Student: The target is the fungal Altered inheritance rate of mitochondria protein 29.

Target sequence: MADQEHLTNLSKPTSDATLTVRCIKNFEYRTCKNLVLQHVNLETATVADLKKLVLEAIHSQTGWKPYLKVKFDTLKVYTVAHGHKTMNLIINVEDDDKLILTDDEAILKWQGLENETELSFFNLKDYLEFKKHPDVMKW

Starting minibinder: SDELEDEVELALDELAEEKPAINEARRVAQIFFFWLQEKRQSGEISEREYQEKLQQLLAFIKALANQ

Backbone model:
């Protein structure tokens, strides 16, 4: 067997995974904050459960007051925008049909989530408005 | 502390909504906020210095909101 020490932390089981959730406050000003969730059982937790965990953390942890006004409703699996290395896009606007988690009842593992998966969490209406004019900076 | 950082961020958000005409001054304030965070993280300024500068920054943002 290959030396498991190096692989153990990177290959945590899907029943005890770590997720990073990029909570987007404002697309136009490009403000967001990352939340790390540990010990998530991807085999039993649903999309709705994940949203609930993130919202509970935002409302209970210090440093999230600016985010309390945001009506977070949509999770999208995070990917680096292809061909946008010189632009600092807050979110990859491609592949919504594959990467947005539209079924709140779906089990996370079967949505393709793994240990160390990163997701964006945001307001869908704000996202769709941002997509119309992604080059506009109000920074 | 996290509380003062939240106040600065909320004040910048409010300034953007209420006074879009002074967006350049708001952008300067935002850049300074990021710069302070970087300096605290690197250890180039102490936590006491960081909190003092955040208080000064907040006062500046509130002054912009009143002009």
């Amino acid at each position: 067997m290959a030396d498991q020490e190096h692989l153990t932390n990177l290959s945590k089981p899907t029943s005890d995974a770590t997720l990073t959730v990029r909570c987007i406050k404002n697309f136009e000003y490009r403000t967001c904050k990352n939340l790390v969730l540990q010990h998530v059982n991807l085999e039993t937790a649903t999309v709705a459960d994940l949203k609930k965990l993130v919202l509970e953390a935002i409302h209970s942890q210090t440093g999230w007051k600016p985010y309390l006004k945001v009506k977070f409703d949509t999770l999208k699996v995070y990917t680096v925008a292809h061909g946008h290395k010189t632009m600092n896009l807050i979110i990859n606007v491609e592949d919504d049909d594959k990467l947005i988690l539209t079924d709140d009842e779906a089990i996370l593992k079967w949505q393709g989530l793994e240990n160390e998966t990163e997701l964006s969490f945001f307001n869908l209406k704000d996202y769709l408005e941002f997509k119309k004019h992604p080059d506009v900076m109000k920074w | 502390s996290d509380e003062l950082e939240d106040e600065v961020e909320l004040a910048l958000d409010e300034l953007a909504e209420e006074k879009p005409a002074i967006n350049e001054a708001r952008r300067v304030a935002q850049i300074f906020f990021f710069w302070l965070q970087e300096k605290r993280q690197s250890g180039e300024i102490s936590e006491r210095e960081y909190q003092e500068k955040l208080q000064q920054l907040l006062a500046f943002i509130k002054a912009l909101a009143n002009q």

Tutor: Every structure and binding effect discussed here is a computed prediction, not an experimental finding.

Student: The first candidate is L10I+R26W. Binder Leu10 rests against target Pro66, while binder Arg26 touches target Tyr29 and hydrogen-bonds to the backbone of target Lys138. Does it gain or lose affinity?

Tutor: It is predicted to lose affinity, so the starting design remains the template, the best design so far, on which each candidate is built. No reliable bound arrangement emerges. Tryptophan may fail to replace arginine's backbone bond, but isoleucine could also fit less well against the proline.

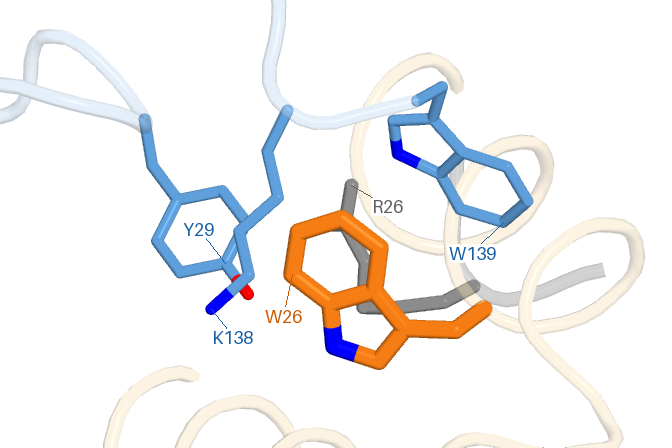
R26W near target Tyr29, Lys138 and Trp139, with the old side chain gray, the new one orange and target residues blue. Each close-up shows one of several predicted models, with close polar atoms joined by dashes; the description keeps to bonds found in a majority of the models.

Student: Binder Glu9 forms a salt bridge with target Lys25 and touches target Pro66. Does E9D+R26I, which also replaces that arginine, help or harm binding?

Tutor: It harms predicted binding, and the binder's placement is uncertain. Aspartate keeps the charge with less reach, whereas isoleucine's side chain cannot hydrogen-bond at all. Their effects cannot be separated here.

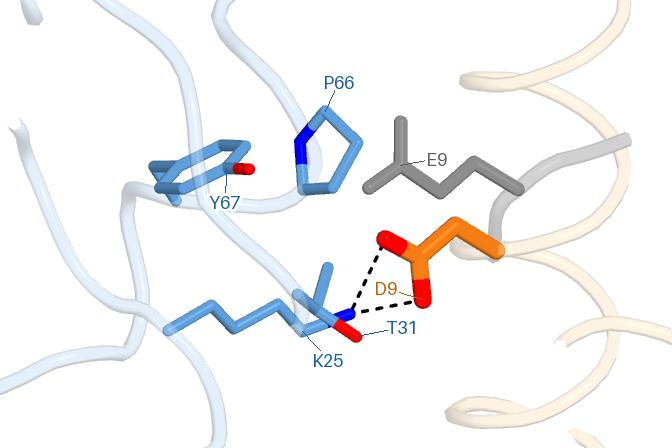
E9D near target Lys25, Thr31, Pro66 and Tyr67.

Student: Binder Ala21, in a loop, and Ala59, in helix 3, make no lasting contact with the target. Summarise the binding consequence of A21N+A59R.

Tutor: Reduced binding is predicted, with no dependable complex. The contacts do not explain this result.

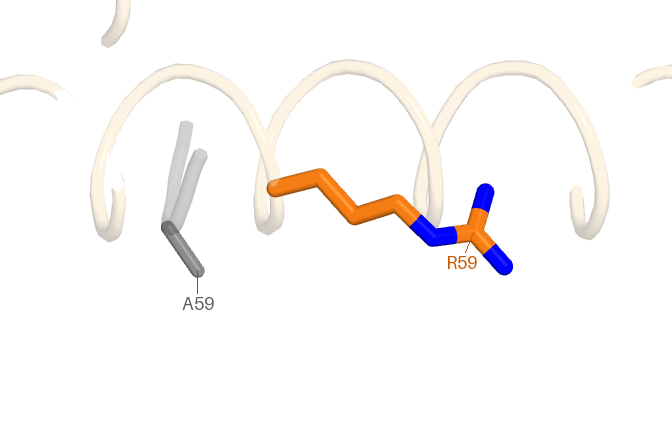
A59R laid onto the template's pose, with no target residue close enough to draw.

Student: E9Q+R26E changes the binder's partners for target Lys25 and Lys138. Is it likely to be harmful?

Tutor: Yes, likely harmful, and the model settles on no clear binding position. Glutamine gives up the charge needed for a salt bridge, and glutamate cannot donate a hydrogen bond as arginine does. Either loss could matter.

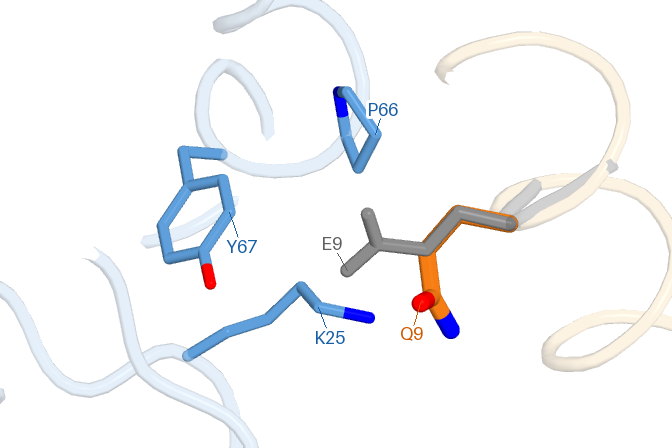
E9Q laid onto the template's pose, near target Lys25, Pro66 and Tyr67.

Student: R26T+F32R replaces the arginine beside target Tyr29 and binder Phe32, which has no persistent target contact. Is this a poorer binder than the template?

Tutor: Yes, a poorer one in the prediction, without a trustworthy placement. Threonine may be too short to stand in for arginine, and a charge replacing phenylalanine might disturb the binder's own packing.

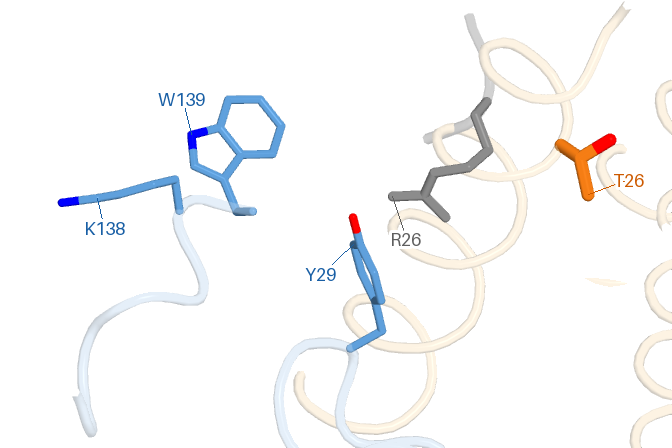
R26T near target Tyr29, Lys138 and Trp139.

Student: E9W+R26L puts hydrophobic side chains where the binder bonds to target Lys25 and Lys138. Does affinity rise or fall?

Tutor: Predicted affinity falls, and new contacts cannot be assigned. Losing those polar interactions is a plausible cause, though Arg26 is never edited alone, so its share is unknown.

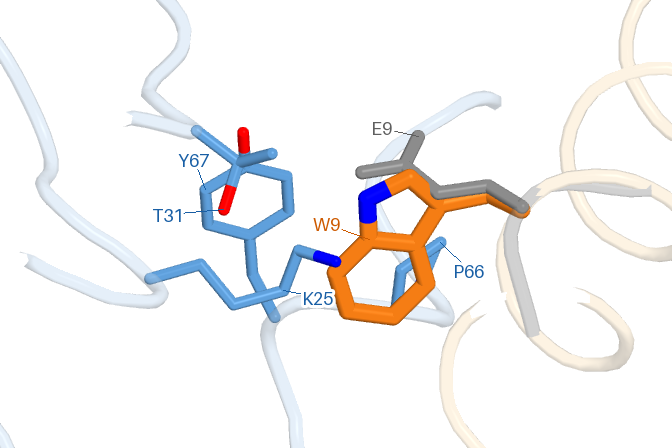
E9W laid onto the template's pose, near target Lys25, Thr31, Pro66 and Tyr67.

Student: Binder Asp2 hydrogen-bonds to target Thr62, binder Asp6 lies against target Gly63, Lys65 and Pro66, and binder Arg27 meets target Trp139. Tell me plainly whether D2G+D6N+R27Q helps or harms.

Tutor: It harms, according to the model, which leaves the docking unresolved. All these edits remove charge, and glycine may also loosen the start of helix 1.

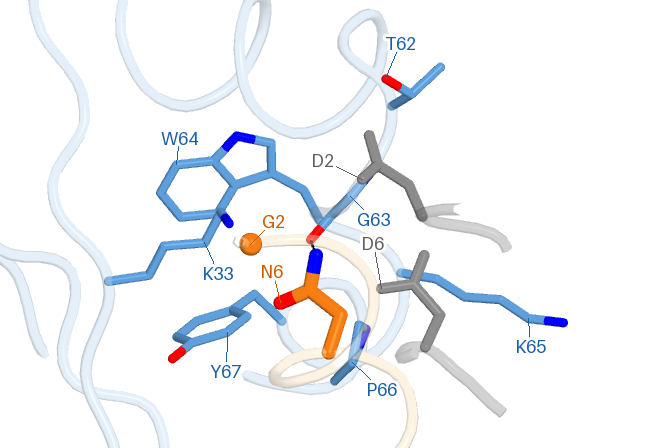
D6N and D2G near target Lys33 and the stretch from Thr62 to Tyr67.

Student: D6E+E9D+K62R lengthens the acid beside target Gly63, shortens the one paired with target Lys25, and changes binder Lys62, which has no regular target partner. What is the consequence for binding?

Tutor: Greatly enhanced predicted binding, and this becomes the template. Binder Glu6 hydrogen-bonds to the backbone of target Gly63, Trp64 and Lys65, where a loop enters a helix. Backbone NH groups are often exposed at such places, and the longer acid probably reaches them better. Binder Asp9 keeps the Lys25 bridge, while Arg62 stays out of the interface.

The binder also shifts. Its Asp2, Glu17 and Arg27 gain salt bridges to target Lys33, Lys69 and Glu28, respectively. Its Asp2 loses the bond to target Thr62, and its Ala16 and Arg26 leave target Tyr29. No single edit can take the credit.

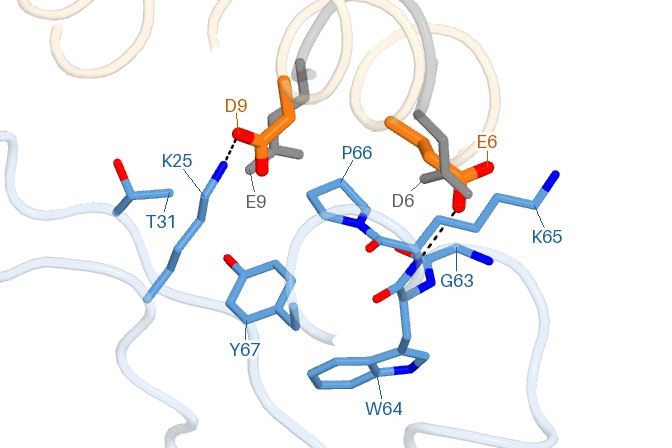
D6E and E9D near target Lys25, Thr31 and the stretch from Gly63 to Tyr67.

Student: Binder Glu17 now pairs with target Lys69, and binder Ile31 touches target Tyr29 and Trp139. Is E17L+I31F likely to be harmful?

Tutor: Yes, it is expected to weaken binding. Leu17 has no steady partner, and Phe31 contacts target Met137 and Trp139 but not Tyr29. The new packing may not repay the lost salt bridge and tyrosine contact.

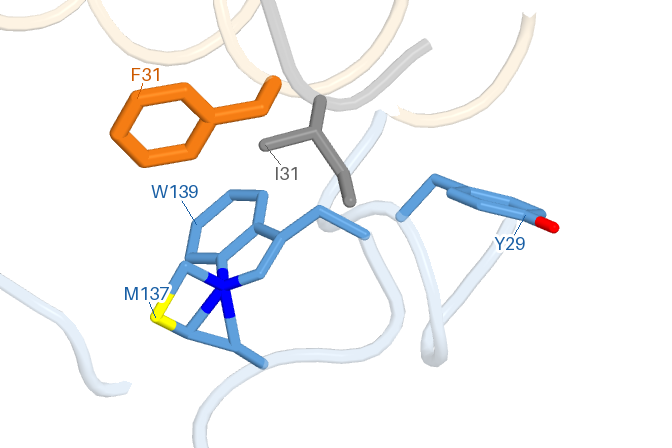
I31F near target Tyr29, Met137 and Trp139.

Student: Binder Arg27 bridges to target Glu28 and both touches and hydrogen-bonds to target Tyr29. Binder Glu38 only grazes target Asn88. Is R27K+E38G a poorer binder than the template?

Tutor: Yes, far poorer as modelled. Lys27 still touches the tyrosine but makes neither polar interaction, and Gly38 has no lasting contact. Lysine lacks arginine's broad hydrogen-bonding group, and glycine may destabilise helix 2, so both could contribute.

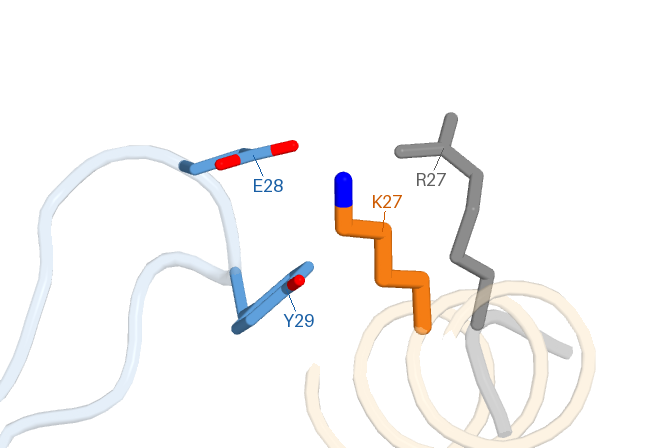
R27K near target Glu28 and Tyr29.

Student: Binder Phe34 sits against target Arg30 and Trp139. Does F34I+E38V, which also changes the glutamate near target Asn88, gain or lose affinity?

Tutor: It loses a great deal of predicted affinity, and no convincing complex forms. A flat ring probably suits those arginine and tryptophan surfaces better than isoleucine does. Both new residues also branch close to the backbone, which helices tend to disfavor.

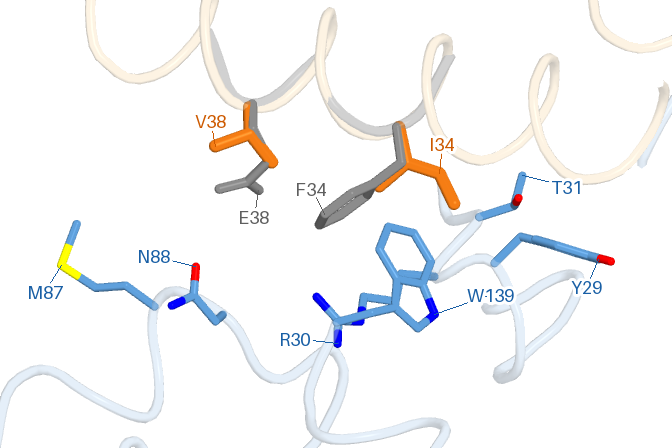
F34I and E38V laid onto the template's pose, near target residues including Arg30, Asn88 and Trp139.

Student: I31Q+E38A trims that same glutamate and makes the binder's contact with target Tyr29 and Trp139 polar. Does it help or harm?

Tutor: It harms predicted binding severely. Gln31 retains only the tryptophan contact, Ala38 has no stable partner, and binder Glu6 loses its bond to the backbone of target Trp64. This aromatic patch may prefer a nonpolar neighbour, although the loss of Glu38 could count too.

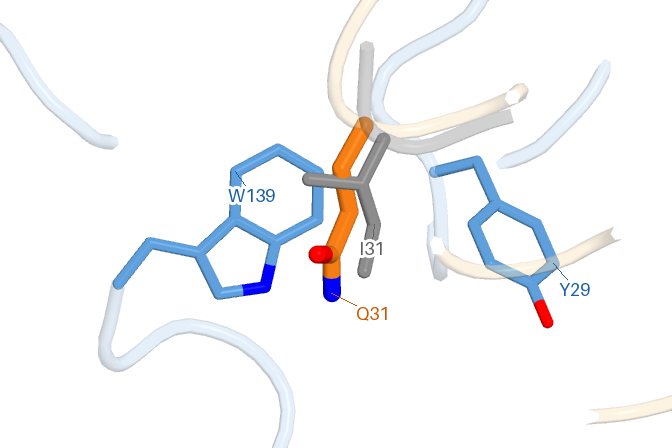
I31Q near target Tyr29 and Trp139.

Student: E6D+E38R shortens the acid that bonds to the target backbone from Gly63 to Lys65 and reverses the charge near target Asn88. How would you summarise its effect?

Tutor: Sharply reduced binding is predicted, with no well-defined placement. Aspartate plausibly falls short of the backbone. Still, every candidate that replaces binder Glu38 fares badly, so that residue may matter more than its faint contact suggests.

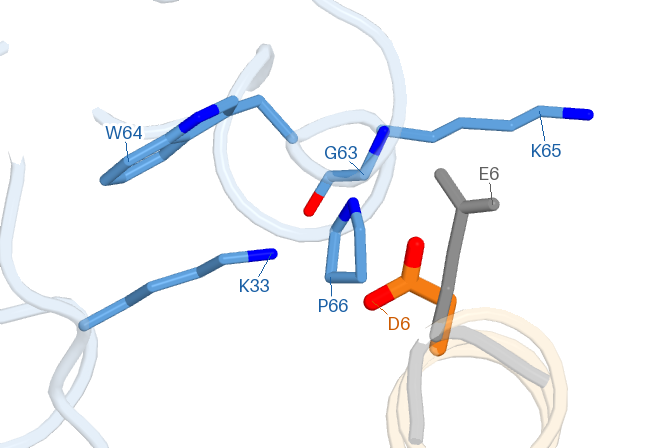
E6D near target Lys33, Gly63, Trp64, Lys65 and Pro66.

Student: Neither binder Glu18, in helix 1, nor Ala65, in helix 3, consistently touches the target. Is E18K+A65I likely to be harmful?

Tutor: No, it is predicted to be beneficial, and both edits join the template. Neither new residue engages the target, while binder Glu6 loses its bond to target Trp64 and binder Arg27 its bridge to target Glu28. The contacts do not account for the gain; an effect within the binder is only a guess.

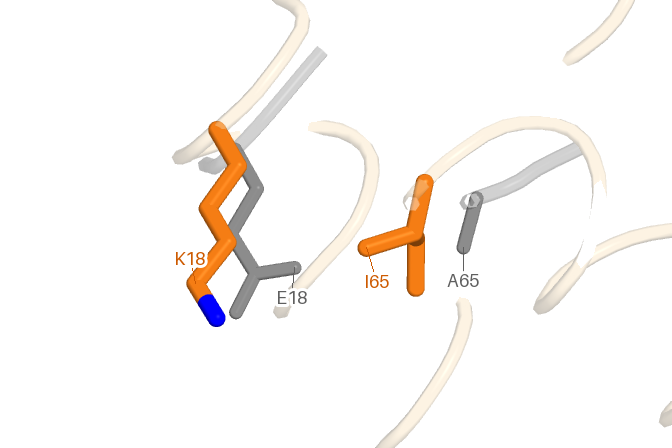
E18K and A65I, with no target residue close enough to draw.

Student: Binder Gln30 leans on target Tyr29, and binder Glu49, in helix 3, is outside the interface. Is Q30H+E49Q a poorer binder than the template?

Tutor: No, it is a better binder in the prediction and becomes the template. His30 keeps the tyrosine contact, binder Ile31 loses it, and Gln49 remains uninvolved. Histidine's ring may sit well against tyrosine, but the removed charge at position 49 could also contribute.

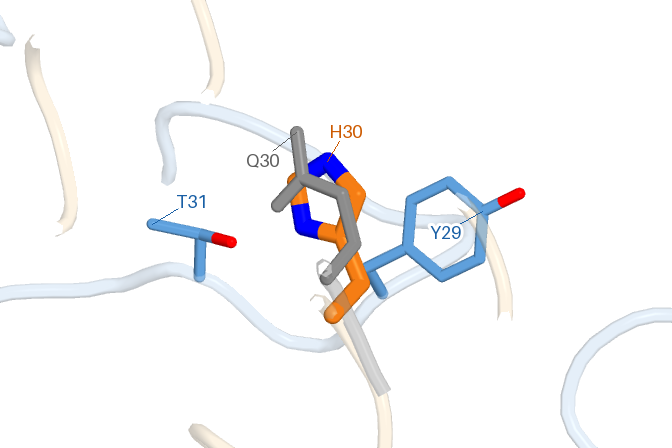
Q30H near target Tyr29 and Thr31.

Student: Binder Glu6 bonds to the backbone of target Lys65, while binder Ile31 and Phe34 both meet target Trp139. Does E6K+I31W+F34I gain or lose affinity?

Tutor: Computed affinity drops steeply, and the bound position is unclear. Lysine cannot accept hydrogen bonds from backbone NH groups, tryptophan may crowd position 31, and position 34 loses its ring. Any of these could be responsible.

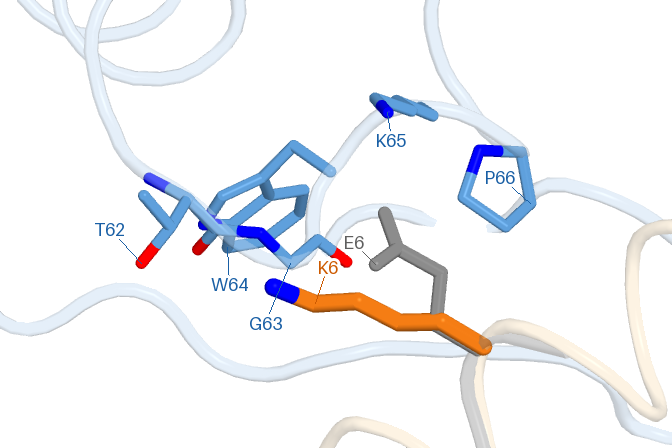
E6K laid onto the template's pose, near target Thr62 through Pro66.

Student: E6D+D9E restores the starting acids at the positions that bond to the target's Lys65 backbone and Lys25 side chain. Plainly, does it help or harm?

Tutor: It harms modelled binding greatly. Glu9 keeps the salt bridge, but Asp6 only touches target Gly63 and Pro66, without the backbone bond. Total charge is unchanged, which suggests that reach matters, probably most at position 6.

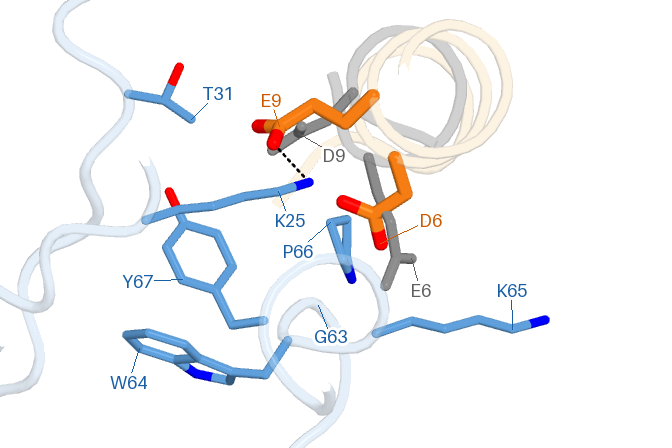
E6D and D9E near target Lys25, Thr31 and the stretch from Gly63 to Tyr67.

Student: Binder Asp9 pairs with target Lys25 and touches target Pro66, and binder Arg27 rests on target Tyr29. Summarise the consequence of D9E+R27K.

Tutor: Reduced binding is expected. Glu9 keeps the proline contact and hydrogen-bonds to target Tyr67 but loses the salt bridge, while Lys27 stays against target Tyr29. Glutamate makes that bridge in other designs, so aspartate may simply hold it more consistently. The lysine edit may share the blame.

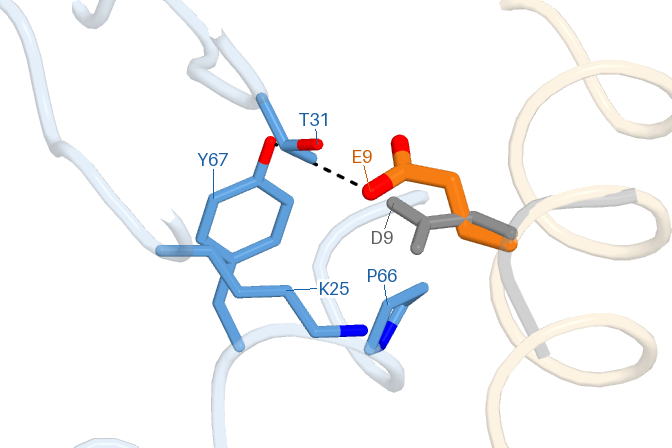
D9E near target Lys25, Thr31, Pro66 and Tyr67.

Student: Binder Leu10 contacts target Lys65 and Pro66, binder Phe34 contacts target Arg30 and Trp139, and binder Trp35 also meets that tryptophan. Is L10F+F34L+W35F a poorer binder than the template?

Tutor: Yes, much poorer by prediction. Phe10 keeps the same partners, but Leu34 moves to target Ile90 and Phe35 has no steady contact. The binder shifts, taking its Arg27 off target Tyr29, while its Asp2, Glu5 and Glu6 gain polar links to target Thr62, Lys33 and Gly63, respectively. These apparently cannot offset the packing lost around target Trp139.

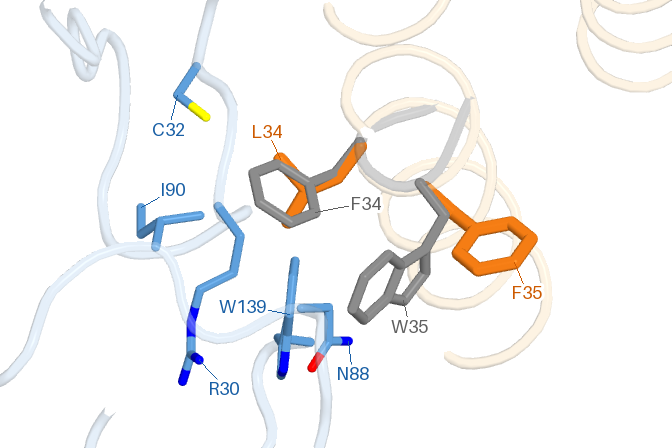
F34L and W35F, with the old binder laid onto the new pose, near target residues including Arg30, Ile90 and Trp139.

Student: Which design is best overall?

Tutor: The template carrying D6E+E9D+E18K+Q30H+E49Q+K62R+A65I. It is predicted to bind far better than the start, and its interface is modelled with confidence.

Final sequence: SDELEEEVDLALDELAEKKPAINEARRVAHIFFFWLQEKRQSGEISERQYQEKLQQLLAFIRALINQ

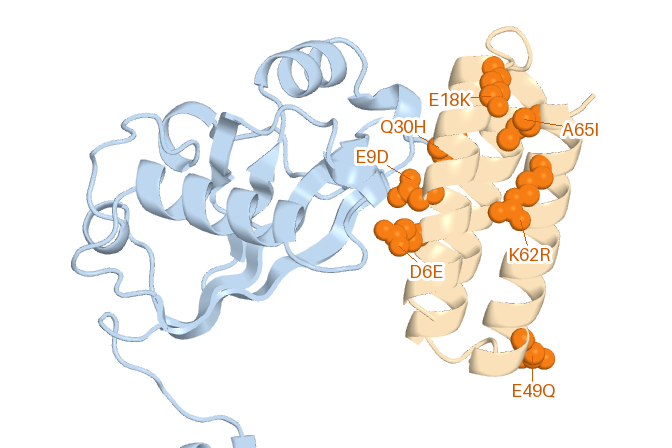
The final complex, with the target pale blue, the binder pale orange and side chains that differ from the start as orange spheres.

Student: What does this target want from a binder?

Tutor: On helix 1, the predictions favor acids of suitable length. Binder Glu6 reaches the backbone of target Lys65, binder Asp9 and Asp13 pair with target Lys25, and binder Leu10 adds nonpolar contact with target Lys65 and Pro66.

On helix 2, they favor packing against the target's aromatic residues. Binder Arg27 and His30 meet target Tyr29, while binder Ile31, Phe34 and Trp35 gather around target Trp139, with Phe34 also against target Arg30. Binder Lys18, Gln49, Arg62 and Ile65 arrive in improved candidates but have no clear interface role.

The predictions disfavor a shorter acid or a positive charge at binder position 6, lysine at 27, a polar or bulkier residue at 31, and loss of the ring at 34. They also suggest caution in replacing binder Arg26, Trp35 or Glu38. Because every candidate combines edits, these preferences are firmer for the combinations than for any single position.